# Side-chain replacements in a minibinder against a Lentilactobacillus ASCH domain protein

The target is an ASCH domain-containing protein from Lentilactobacillus, and the starting design is a helical minibinder of 77 residues.

Target sequence: MKALSIKEPYAWDIITGDKTEEFRTWQPGNVSTFLMVSAGTPSPVDFGLGLPNGFALAVINIGHVEKPKPDGPYAWSVTVKDLVQPFSVKGRLKFYDVDDSKIKVQPELTKSLLAYRQNEDAREADLFIRRYADPLTQIGYSQMPKKYQKILDQTGNWNAVAEAWVESARKSG

Starting design: SYRRLFQRQLEAIIKIFLKAIALADTDEQRLALIEEALDLVENSGHPDNPVFQEAKKLLKELRAVAKERIERERRRR

Folding the sequences together gives this model.
Amino acid sequence: MKALSIKEPYAWDIITGDKTEEFRTWQPGNVSTFLMVSAGTPSPVDFGLGLPNGFALAVINIGHVEKPKPDGPYAWSVTVKDLVQPFSVKGRLKFYDVDDSKIKVQPELTKSLLAYRQNEDAREADLFIRRYADPLTQIGYSQMPKKYQKILDQTGNWNAVAEAWVESARKSG
Amino acid sequence: SYRRLFQRQLEAIIKIFLKAIALADTDEQRLALIEEALDLVENSGHPDNPVFQEAKKLLKELRAVAKERIERERRRR
């Protein structure tokens, strides 16, 4: 299956349905479905939200492609087809191939995601939170450098982690 | 709720970026932070969030100023 790396939190916003368009300077060509992989390079947003990098998340459908501004990017209409059991992927630029045998679609989690989008407090949404979102946060924690893990362990505060990361990035330039 | 907490954390991260931008030592460092924060507010799935709307407006103004200052410094050399 073709895969595409998308930065967090935009990959997560696509999963929750809060983001319905992906912007690229290039067109998808003949690709109408791809495996969405979270981008491999972390940012303060990733550590501030507990979102893992370099993980396959979901199968995404591309709908309509348009160019809203003549000098701007293409807007790809995107929807979640299937949540997948997350697995580690080394990303590449643009579309790249991922072995189909690694892709385990999760129909019950996808059904629970749809319930979550309608009402995050619904009982039916709980499976998505406990079996998809929470495990991803654990992976995000395990990926953090020890310095940031200690900050989170001591404070219980993801914002303190984000602040430390942004400060480190500012100094190193 | 999970969704509300997620947005609050995004808002906090935007404010952390704005603080770091104000404390940046060079215009090049400041511009890099501005571009990262703009990427977040412009590509977010939360276009109606008032914190993001206000930050976007401010960040565009700060970007224009930083770019002009960098360009003026290059011309002096």
């Amino acid at each position: 299956m073709k895969a595409l790396s998308i930065k967090e939190p935009y990959a997560w916003d696509i999963i929750t349905g809060d983001k319905t368009e992906e912007f690229r300077t290039w067109q998808p060509g003949n690709v109408s479905t791809f495996l969405m992989v979270s981008a491999g390079t972390p940012s303060p947003v990733d550590f501030g939200l507990g979102l893992p990098n370099g993980f396959a998340l979901a199968v995404i459908n591309i709908g309509h492609v348009e160019k809203p501004k003549p000098d701007g990017p293409y807007a790809w209409s995107v929807t979640v087809k299937d949540l997948v059991q997350p697995f580690s992927v080394k990303g590449r630029l643009k579309f790249y191939d991922v072995d189909d045998s690694k892709i385990k679609v999760q129909p019950e989690l996808t059904k629970s995601l749809l319930a979550y989008r309608q009402n995050e407090d619904a009982r039916e949404a709980d499976l998505f939170i406990r079996r998809y979102a929470d495990p991803l946060t654990q992976i995000g924690y395990s990926q953090m450098p020890k310095k940031y893990q200690k900050i989170l362990d001591q404070t219980g505060n993801w914002n303190a982690v984000a602040e430390a990361w942004v400060e480190s990035a500012r100094k190193s330039g | 709720s999970y969704r509300r907490l997620f947005q609050r954390q995004l808002e906090a991260i935007i404010k952390i970026f704005l603080k770091a931008i104000a404390l940046a030592d060079t215009d090049e460092q400041r511009l890099a932070l501005i571009e990262e924060a703009l990427d977040l507010v412009e590509n977010s799935g939360h276009p109606d969030n008032p914190v993001f709307q206000e930050a976007k407006k401010l960040l565009k103004e700060l970007r224009a100023v930083a770019k002009e200052r960098i360009e003026r410094e290059r011309r002096r050399r």

The binder's first helix lays Phe6, Leu10, Ile13, Ile16 and Phe17 along a largely nonpolar target surface that includes Pro9, Trp12, Val45, Leu49 and Val166. Its second helix meets the target's Lys7, Tyr10 and Arg170, and the loop that follows hydrogen-bonds to the target's Asp13.

All structures and outcomes here come from computation, and none from measurement. Each mutant is compared with the parent sequence, meaning the best design so far, and replacements always refer to binder residues.

## Isoleucine 16 to asparagine, leucine 40 to methionine

This mutant ranks far worse than the parent sequence. Ile16 rests against the target's Ala162, Glu163 and Val166, whereas asparagine reaches only Glu163. Met40 keeps the backbone hydrogen bond to the target's Tyr10 but loses leucine's packing on Pro9 and Val45. Both positions give up nonpolar contact, a likely cost that cannot be assigned to either alone.

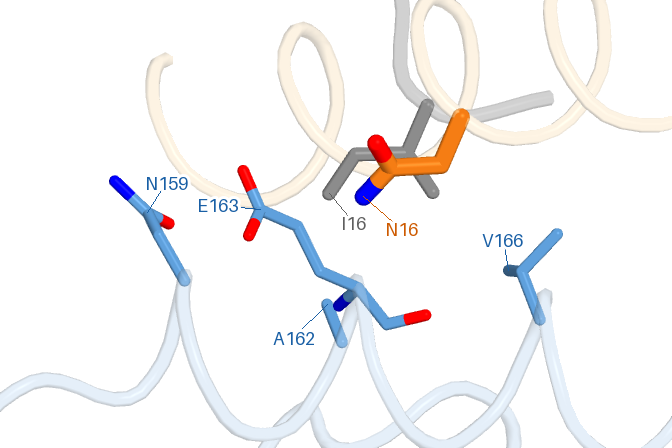
Isoleucine 16 to asparagine, with the old side chain in gray, the new one in orange and target residues Asn159, Ala162, Glu163 and Val166 in blue. These views use one predicted model apiece and draw its polar contacts as dashes; the description keeps to bonds found in a majority of the models.

## Histidine 46 to lysine

Predicted affinity decreases sharply. His46 hydrogen-bonds to the target's Asp13 and leans on Asp18. Lysine gives up the Asp13 bond and forms a salt bridge with Asp18, while the binder's Arg3 loses its own bridge to that residue. The new charge pair seems only to displace an existing one, at the price of a well-placed hydrogen bond.

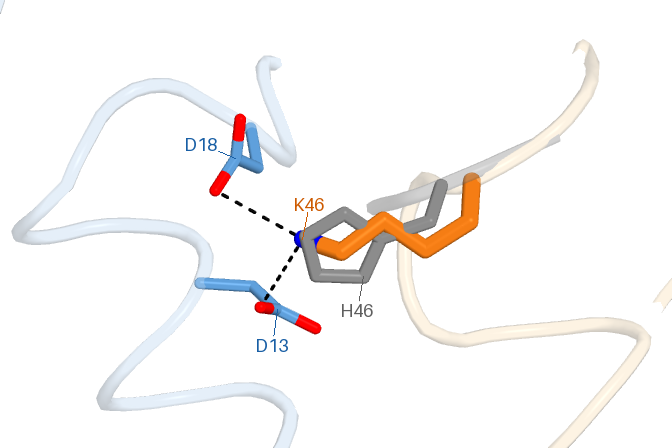
Histidine 46 to lysine, beside target residues Asp13 and Asp18.

## Serine 1 to arginine, leucine 40 to glutamine

The pair underperforms in silico. Arg1 trades serine's contacts with the target's Glu120 for packing on Trp12 and hydrogen bonds to Gly50, Tyr116 and Thr137. Meanwhile, the binder's Tyr2 leaves the target's Trp12 and Ile129. Gln40 retains leucine's contacts and adds a hydrogen bond to the target's Tyr10, but puts a polar group against Pro9 and Val45. Either the rearranged terminus or that polar group could outweigh the added bonds.

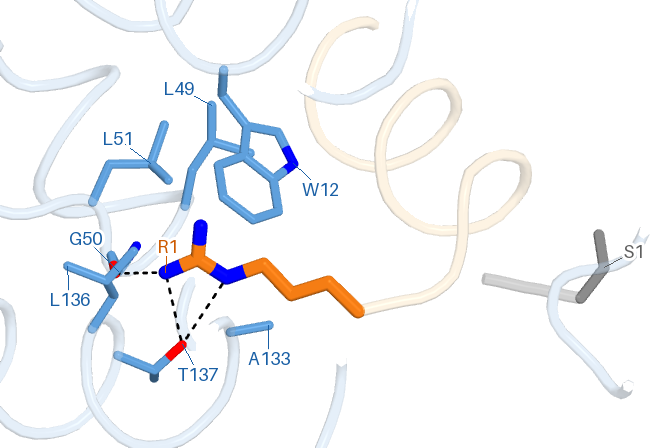
Serine 1 to arginine, with the old binder laid onto the new pose, near target residues Trp12, Gly50 and Thr137.

## Tyrosine 2 to phenylalanine, phenylalanine 6 to alanine

This mutant ranks far worse, and no reliable bound arrangement is predicted. In the parent sequence, Tyr2 touches the target's Trp12 and Ile129, and Phe6 sits among Pro9, Trp12, Leu49 and Leu51. Removing the ring at position 6 is a bigger chemical change than removing a hydroxyl at position 2, so it is the likelier cause, though the two are not separated.

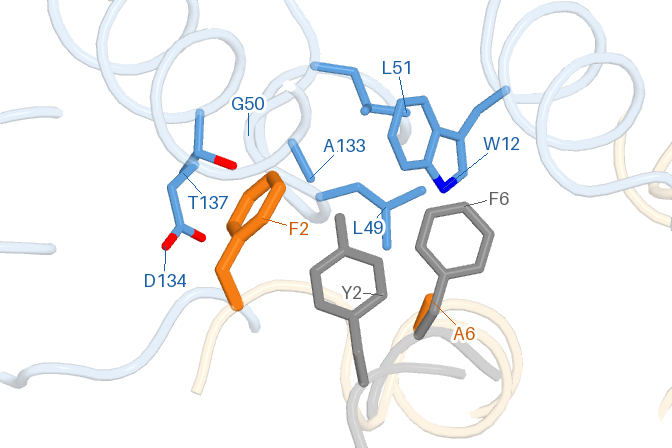
Tyrosine 2 to phenylalanine and phenylalanine 6 to alanine, laid onto the parent's pose near target residues Trp12, Leu49, Leu51 and Asp134.

## Isoleucine 16 to phenylalanine

Predicted binding is essentially unchanged, so the starting design remains the parent sequence. Phenylalanine keeps isoleucine's contacts with the target's Ala162, Glu163 and Val166 and extends to Asn159. Elsewhere, the binder's Ala20 meets the target's Arg170 as Asp25 loses its salt bridge there. The site appears to accept a larger hydrophobic group without rewarding it.

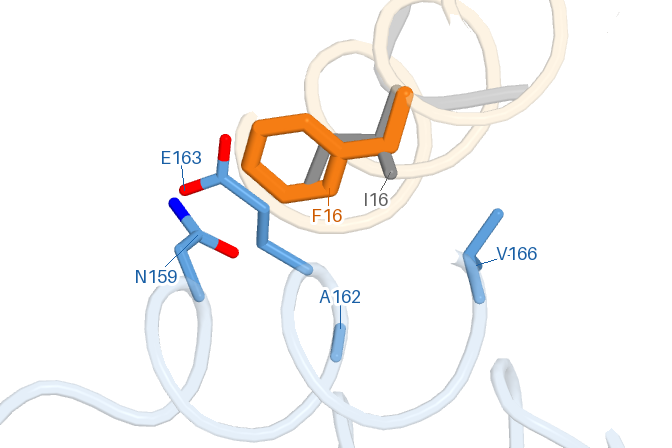
Isoleucine 16 to phenylalanine, against target residues Asn159, Ala162, Glu163 and Val166.

## Tyrosine 2 to arginine, leucine 33 to glutamine

This mutant ranks better and becomes the parent sequence, carrying both replacements forward. Arg2 gives up tyrosine's packing on the target's Trp12 and Ile129, but lies against Tyr116 and forms a salt bridge with Asp134. The binder's Arg3 also gains contacts with the target's Arg117 and Glu120. Gln33 only grazes the target's Val166 and Arg170, whereas leucine rested on Arg170. The new charge pair is a plausible source of the gain, although the replacements arrive together.

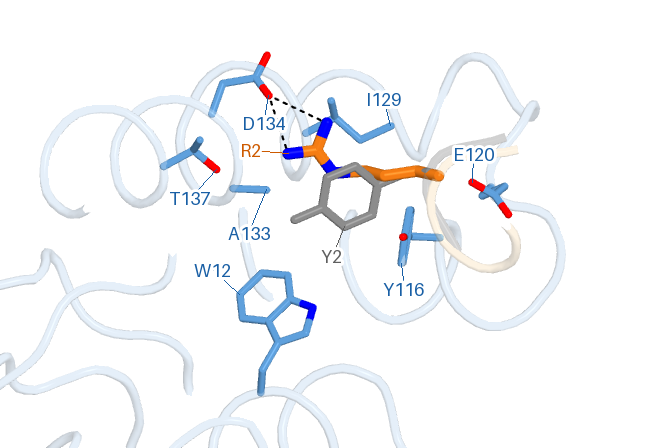
Tyrosine 2 to arginine, among target residues Trp12, Tyr116, Glu120, Ile129 and Asp134.

## Arginine 2 to alanine

Predicted binding is reduced, and Arg2 stays. Alanine preserves the backbone hydrogen bond to the target's Glu120 but reaches neither Tyr116 nor Asp134. This single replacement shows that the arginine side chain contributes in the model, probably through both its long stem and its charged tip.

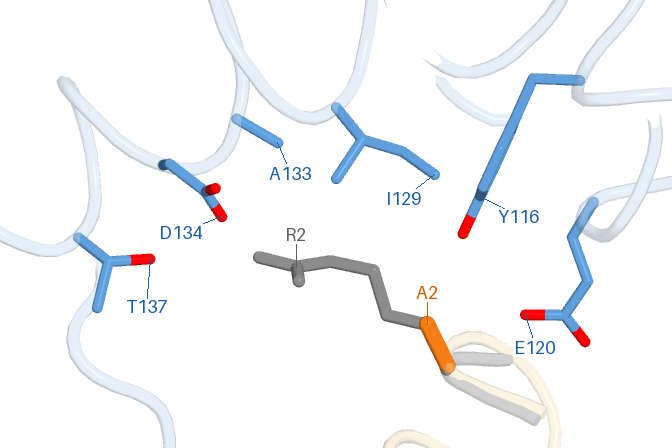
Arginine 2 to alanine, near target residues Tyr116, Glu120 and Asp134.

## Glutamine 9 to tryptophan, asparagine 43 to glutamine

The mutant underperforms badly in silico and yields no trustworthy model of the complex. In the parent sequence, Gln9 touches the target's Leu49, while Asn43 lies against Tyr10 and makes a backbone hydrogen bond with Lys19. A rigid indole may be hard to fit beside Leu49, but with no dependable structure, neither replacement can be singled out.

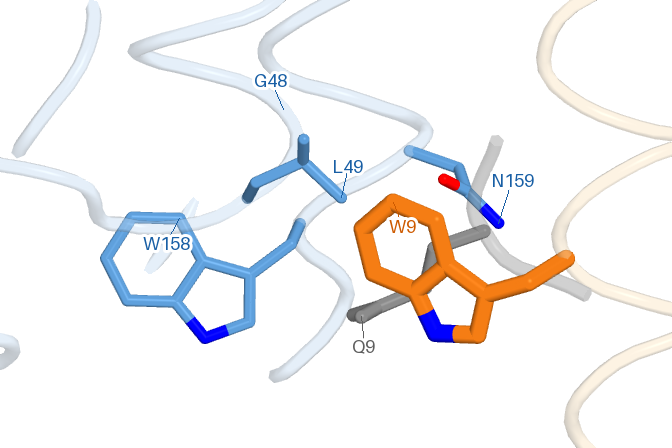
Glutamine 9 to tryptophan, laid onto the parent's pose near target residues Gly48, Leu49, Trp158 and Asn159.

## Alanine 24 to serine

The mutant ranks level with the parent sequence and is not adopted. Both side chains merely brush the target's Arg170, so the added hydroxyl has little to act on. The binder's Asp25 loses its salt bridge to that arginine and Phe17 regains contact with the target's Pro44, with no evident net effect.

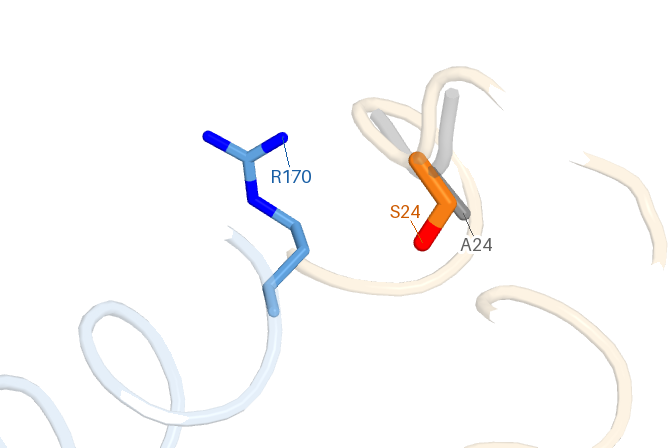
Alanine 24 to serine, beside target residue Arg170.

## Isoleucine 13 to tryptophan, leucine 40 to valine

Here predicted affinity decreases steeply. Ile13 fits against the target's Val45, Gly48 and Leu49, but tryptophan shifts to Pro44 and Val45, leaving the other two. The shorter Val40 loses leucine's packing on the target's Pro9 and Tyr10. Despite new contacts elsewhere, the likely problem is a poorer hydrophobic fit at one or both sites.

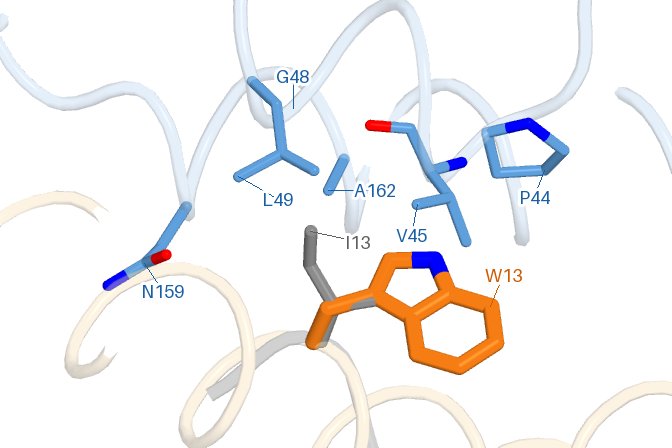
Isoleucine 13 to tryptophan, among target residues Pro44, Val45, Gly48 and Leu49.

## Phenylalanine 6 to histidine, alanine 24 to serine

Predicted binding is about the same, and the parent sequence is kept. His6 stays on the target's Leu49 and exchanges contacts with Trp12 and Leu51 for a hydrogen bond to Asp13. Ser24, already neutral alone, again hardly reaches the target's Arg170. A polar ring thus seems acceptable at position 6, perhaps because the new bond offsets the lost packing.

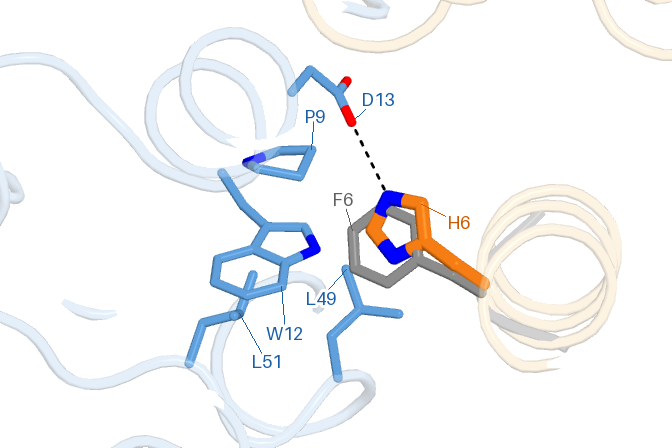
Phenylalanine 6 to histidine, near target residues Trp12, Asp13, Leu49 and Leu51.

## Aspartate 25 to asparagine

This replacement leaves the ranking essentially unchanged and is not carried forward. The neutral amide loses the salt bridge to the target's Arg170 and is left in marginal contact. That bridge appears dispensable, possibly because water competes well for charges at the edge of an interface.

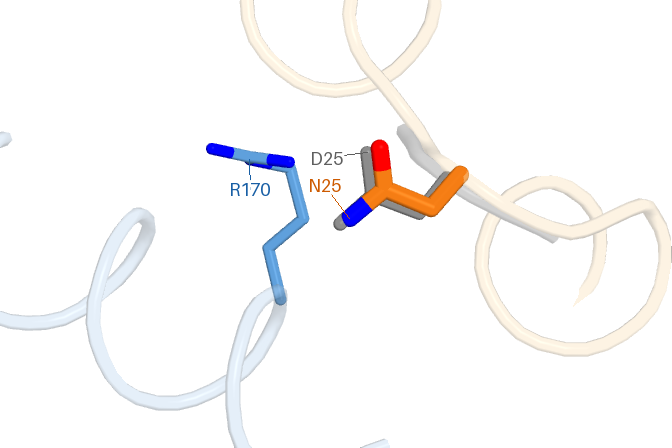
Aspartate 25 to asparagine, beside target residue Arg170.

## Glycine 45 to leucine

Predicted binding is greatly reduced. Gly45 makes a backbone hydrogen bond with the target's Asp13, whereas leucine loses it and presses a nonpolar group against Asp13 and Asp18. The binder's neighbors suffer too: His46 loses its bond to Asp13, and Asn43 its bond to the target's Lys19. Glycine's small size and backbone freedom probably let this loop take the shape those bonds require.

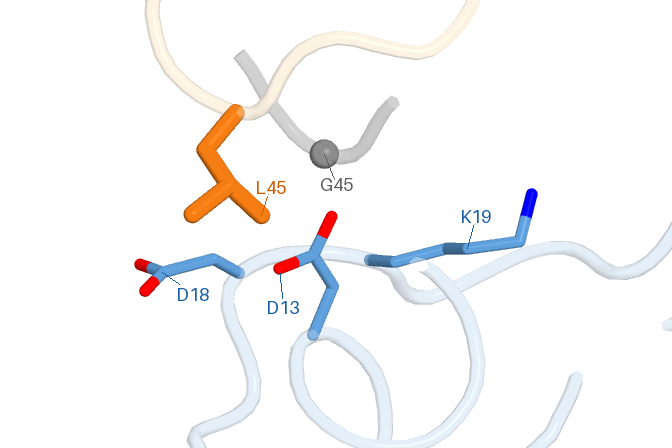
Glycine 45 to leucine, near target residues Asp13, Asp18 and Lys19.

## Glutamine 33 to tryptophan

The mutant outperforms the parent sequence in silico and takes its place. Where glutamine scarcely reaches the target, tryptophan lies against Val166 and Ala169. The binder's Phe17 also recovers its contact with the target's Pro44, while Asp25 loses its bridge to Arg170. The broad indole likely helps by covering nonpolar surface that glutamine leaves open.

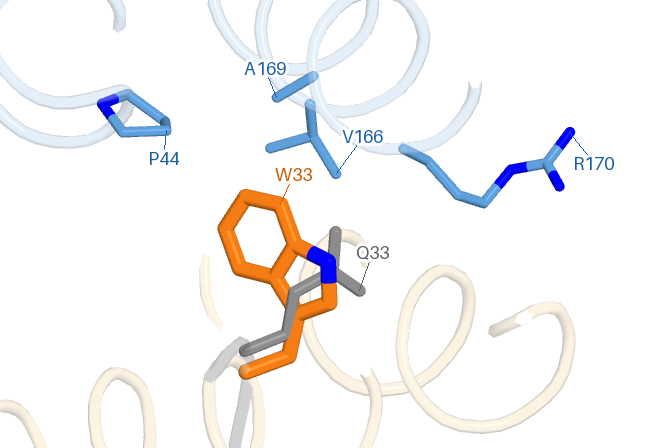
Glutamine 33 to tryptophan, among target residues Pro44, Val166, Ala169 and Arg170.

## Aspartate 39 to glutamate, histidine 46 to tyrosine

This pair ranks far worse. Glu39 keeps the salt bridge to the target's Lys7 but loses aspartate's side-chain hydrogen bond to Tyr10. Tyr46 bonds to the target's Asp18 instead of Asp13. The latter switch echoes the lysine mutant and again suggests that Asp13 is the more valuable partner, though the longer acid at position 39 may share the cost.

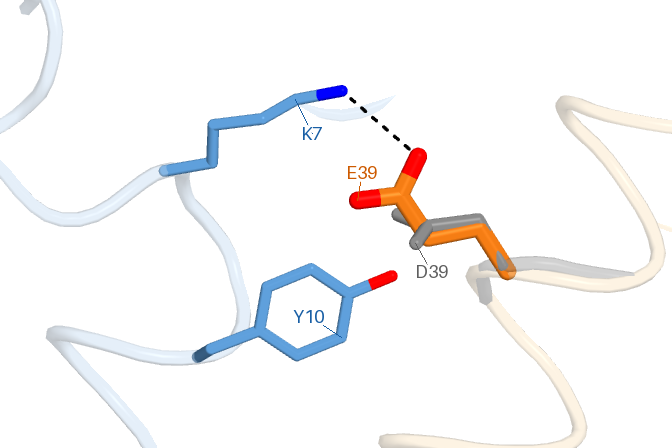
Aspartate 39 to glutamate, beside target residues Lys7 and Tyr10.

## Glutamine 9 to arginine, asparagine 43 to tyrosine

Predicted affinity holds roughly steady, so the parent sequence stands. Arg9 keeps the contact with the target's Leu49 and extends to Trp158 and Asn159. Tyr43 preserves asparagine's contacts and adds the target's Phe23, while the binder's Phe17 loses Val166. Both positions can evidently accept certain larger side chains, but the contacts do not explain why the wider footprint brings no gain.

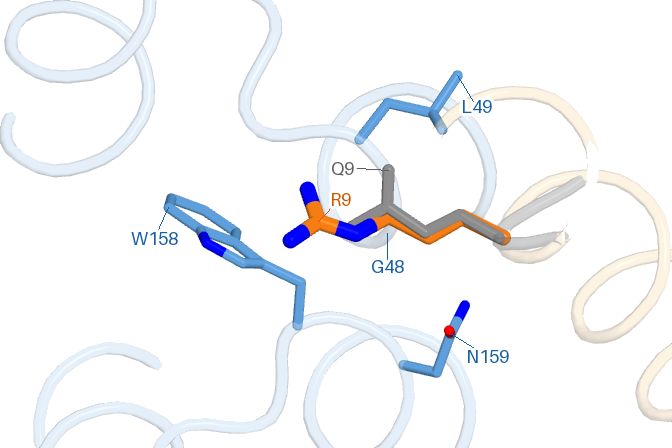
Glutamine 9 to arginine, near target residues Gly48, Leu49, Trp158 and Asn159.

## The final design

The best design overall differs from the start by tyrosine 2 to arginine and leucine 33 to tryptophan, the latter by way of glutamine. It ranks better than the starting design, and its interface is predicted with confidence.

Final design: SRRRLFQRQLEAIIKIFLKAIALADTDEQRLAWIEEALDLVENSGHPDNPVFQEAKKLLKELRAVAKERIERERRRR

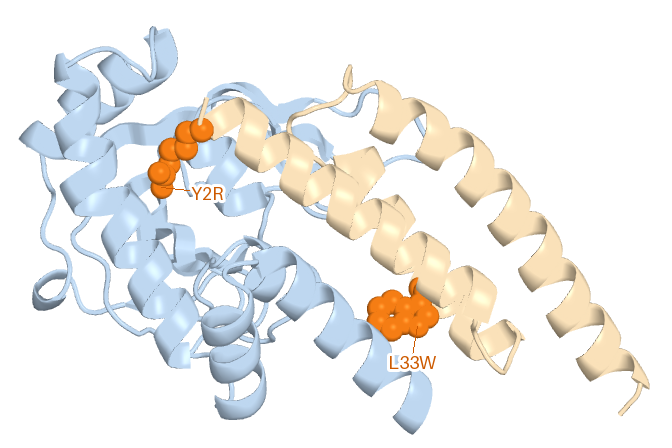
The whole final complex, with the target in pale blue, the binder in pale orange and the side chains that differ from the start as orange spheres.

## What the predictions favor against this target

The predictions favor a continuous hydrophobic face, with the binder's Leu10, Ile13, Ile16, Phe17 and Leu40 covering the target's Pro9, Val45, Leu49 and Val166. Position 6 accepts phenylalanine or histidine, and position 16 isoleucine or phenylalanine. Every mutant that alters Leu40 ranks worse, although each carries a second replacement. Alanine at 6, tryptophan at 9 or 13 and asparagine at 16 are suspect on similarly paired evidence.

Around that face, the models prefer arginine at binder position 2, reaching the target's Tyr116 and Asp134, and a large aromatic at position 33, covering Val166 and Ala169. Binder positions 24 and 25 appear to matter little.

The predictions also favor keeping the polar network intact, with the binder's Asp39 against the target's Lys7 and Tyr10, and Gly45 and His46 bonded to Asp13. Bulk at position 45 is best avoided, as are side chains at 46 that abandon Asp13 for Asp18.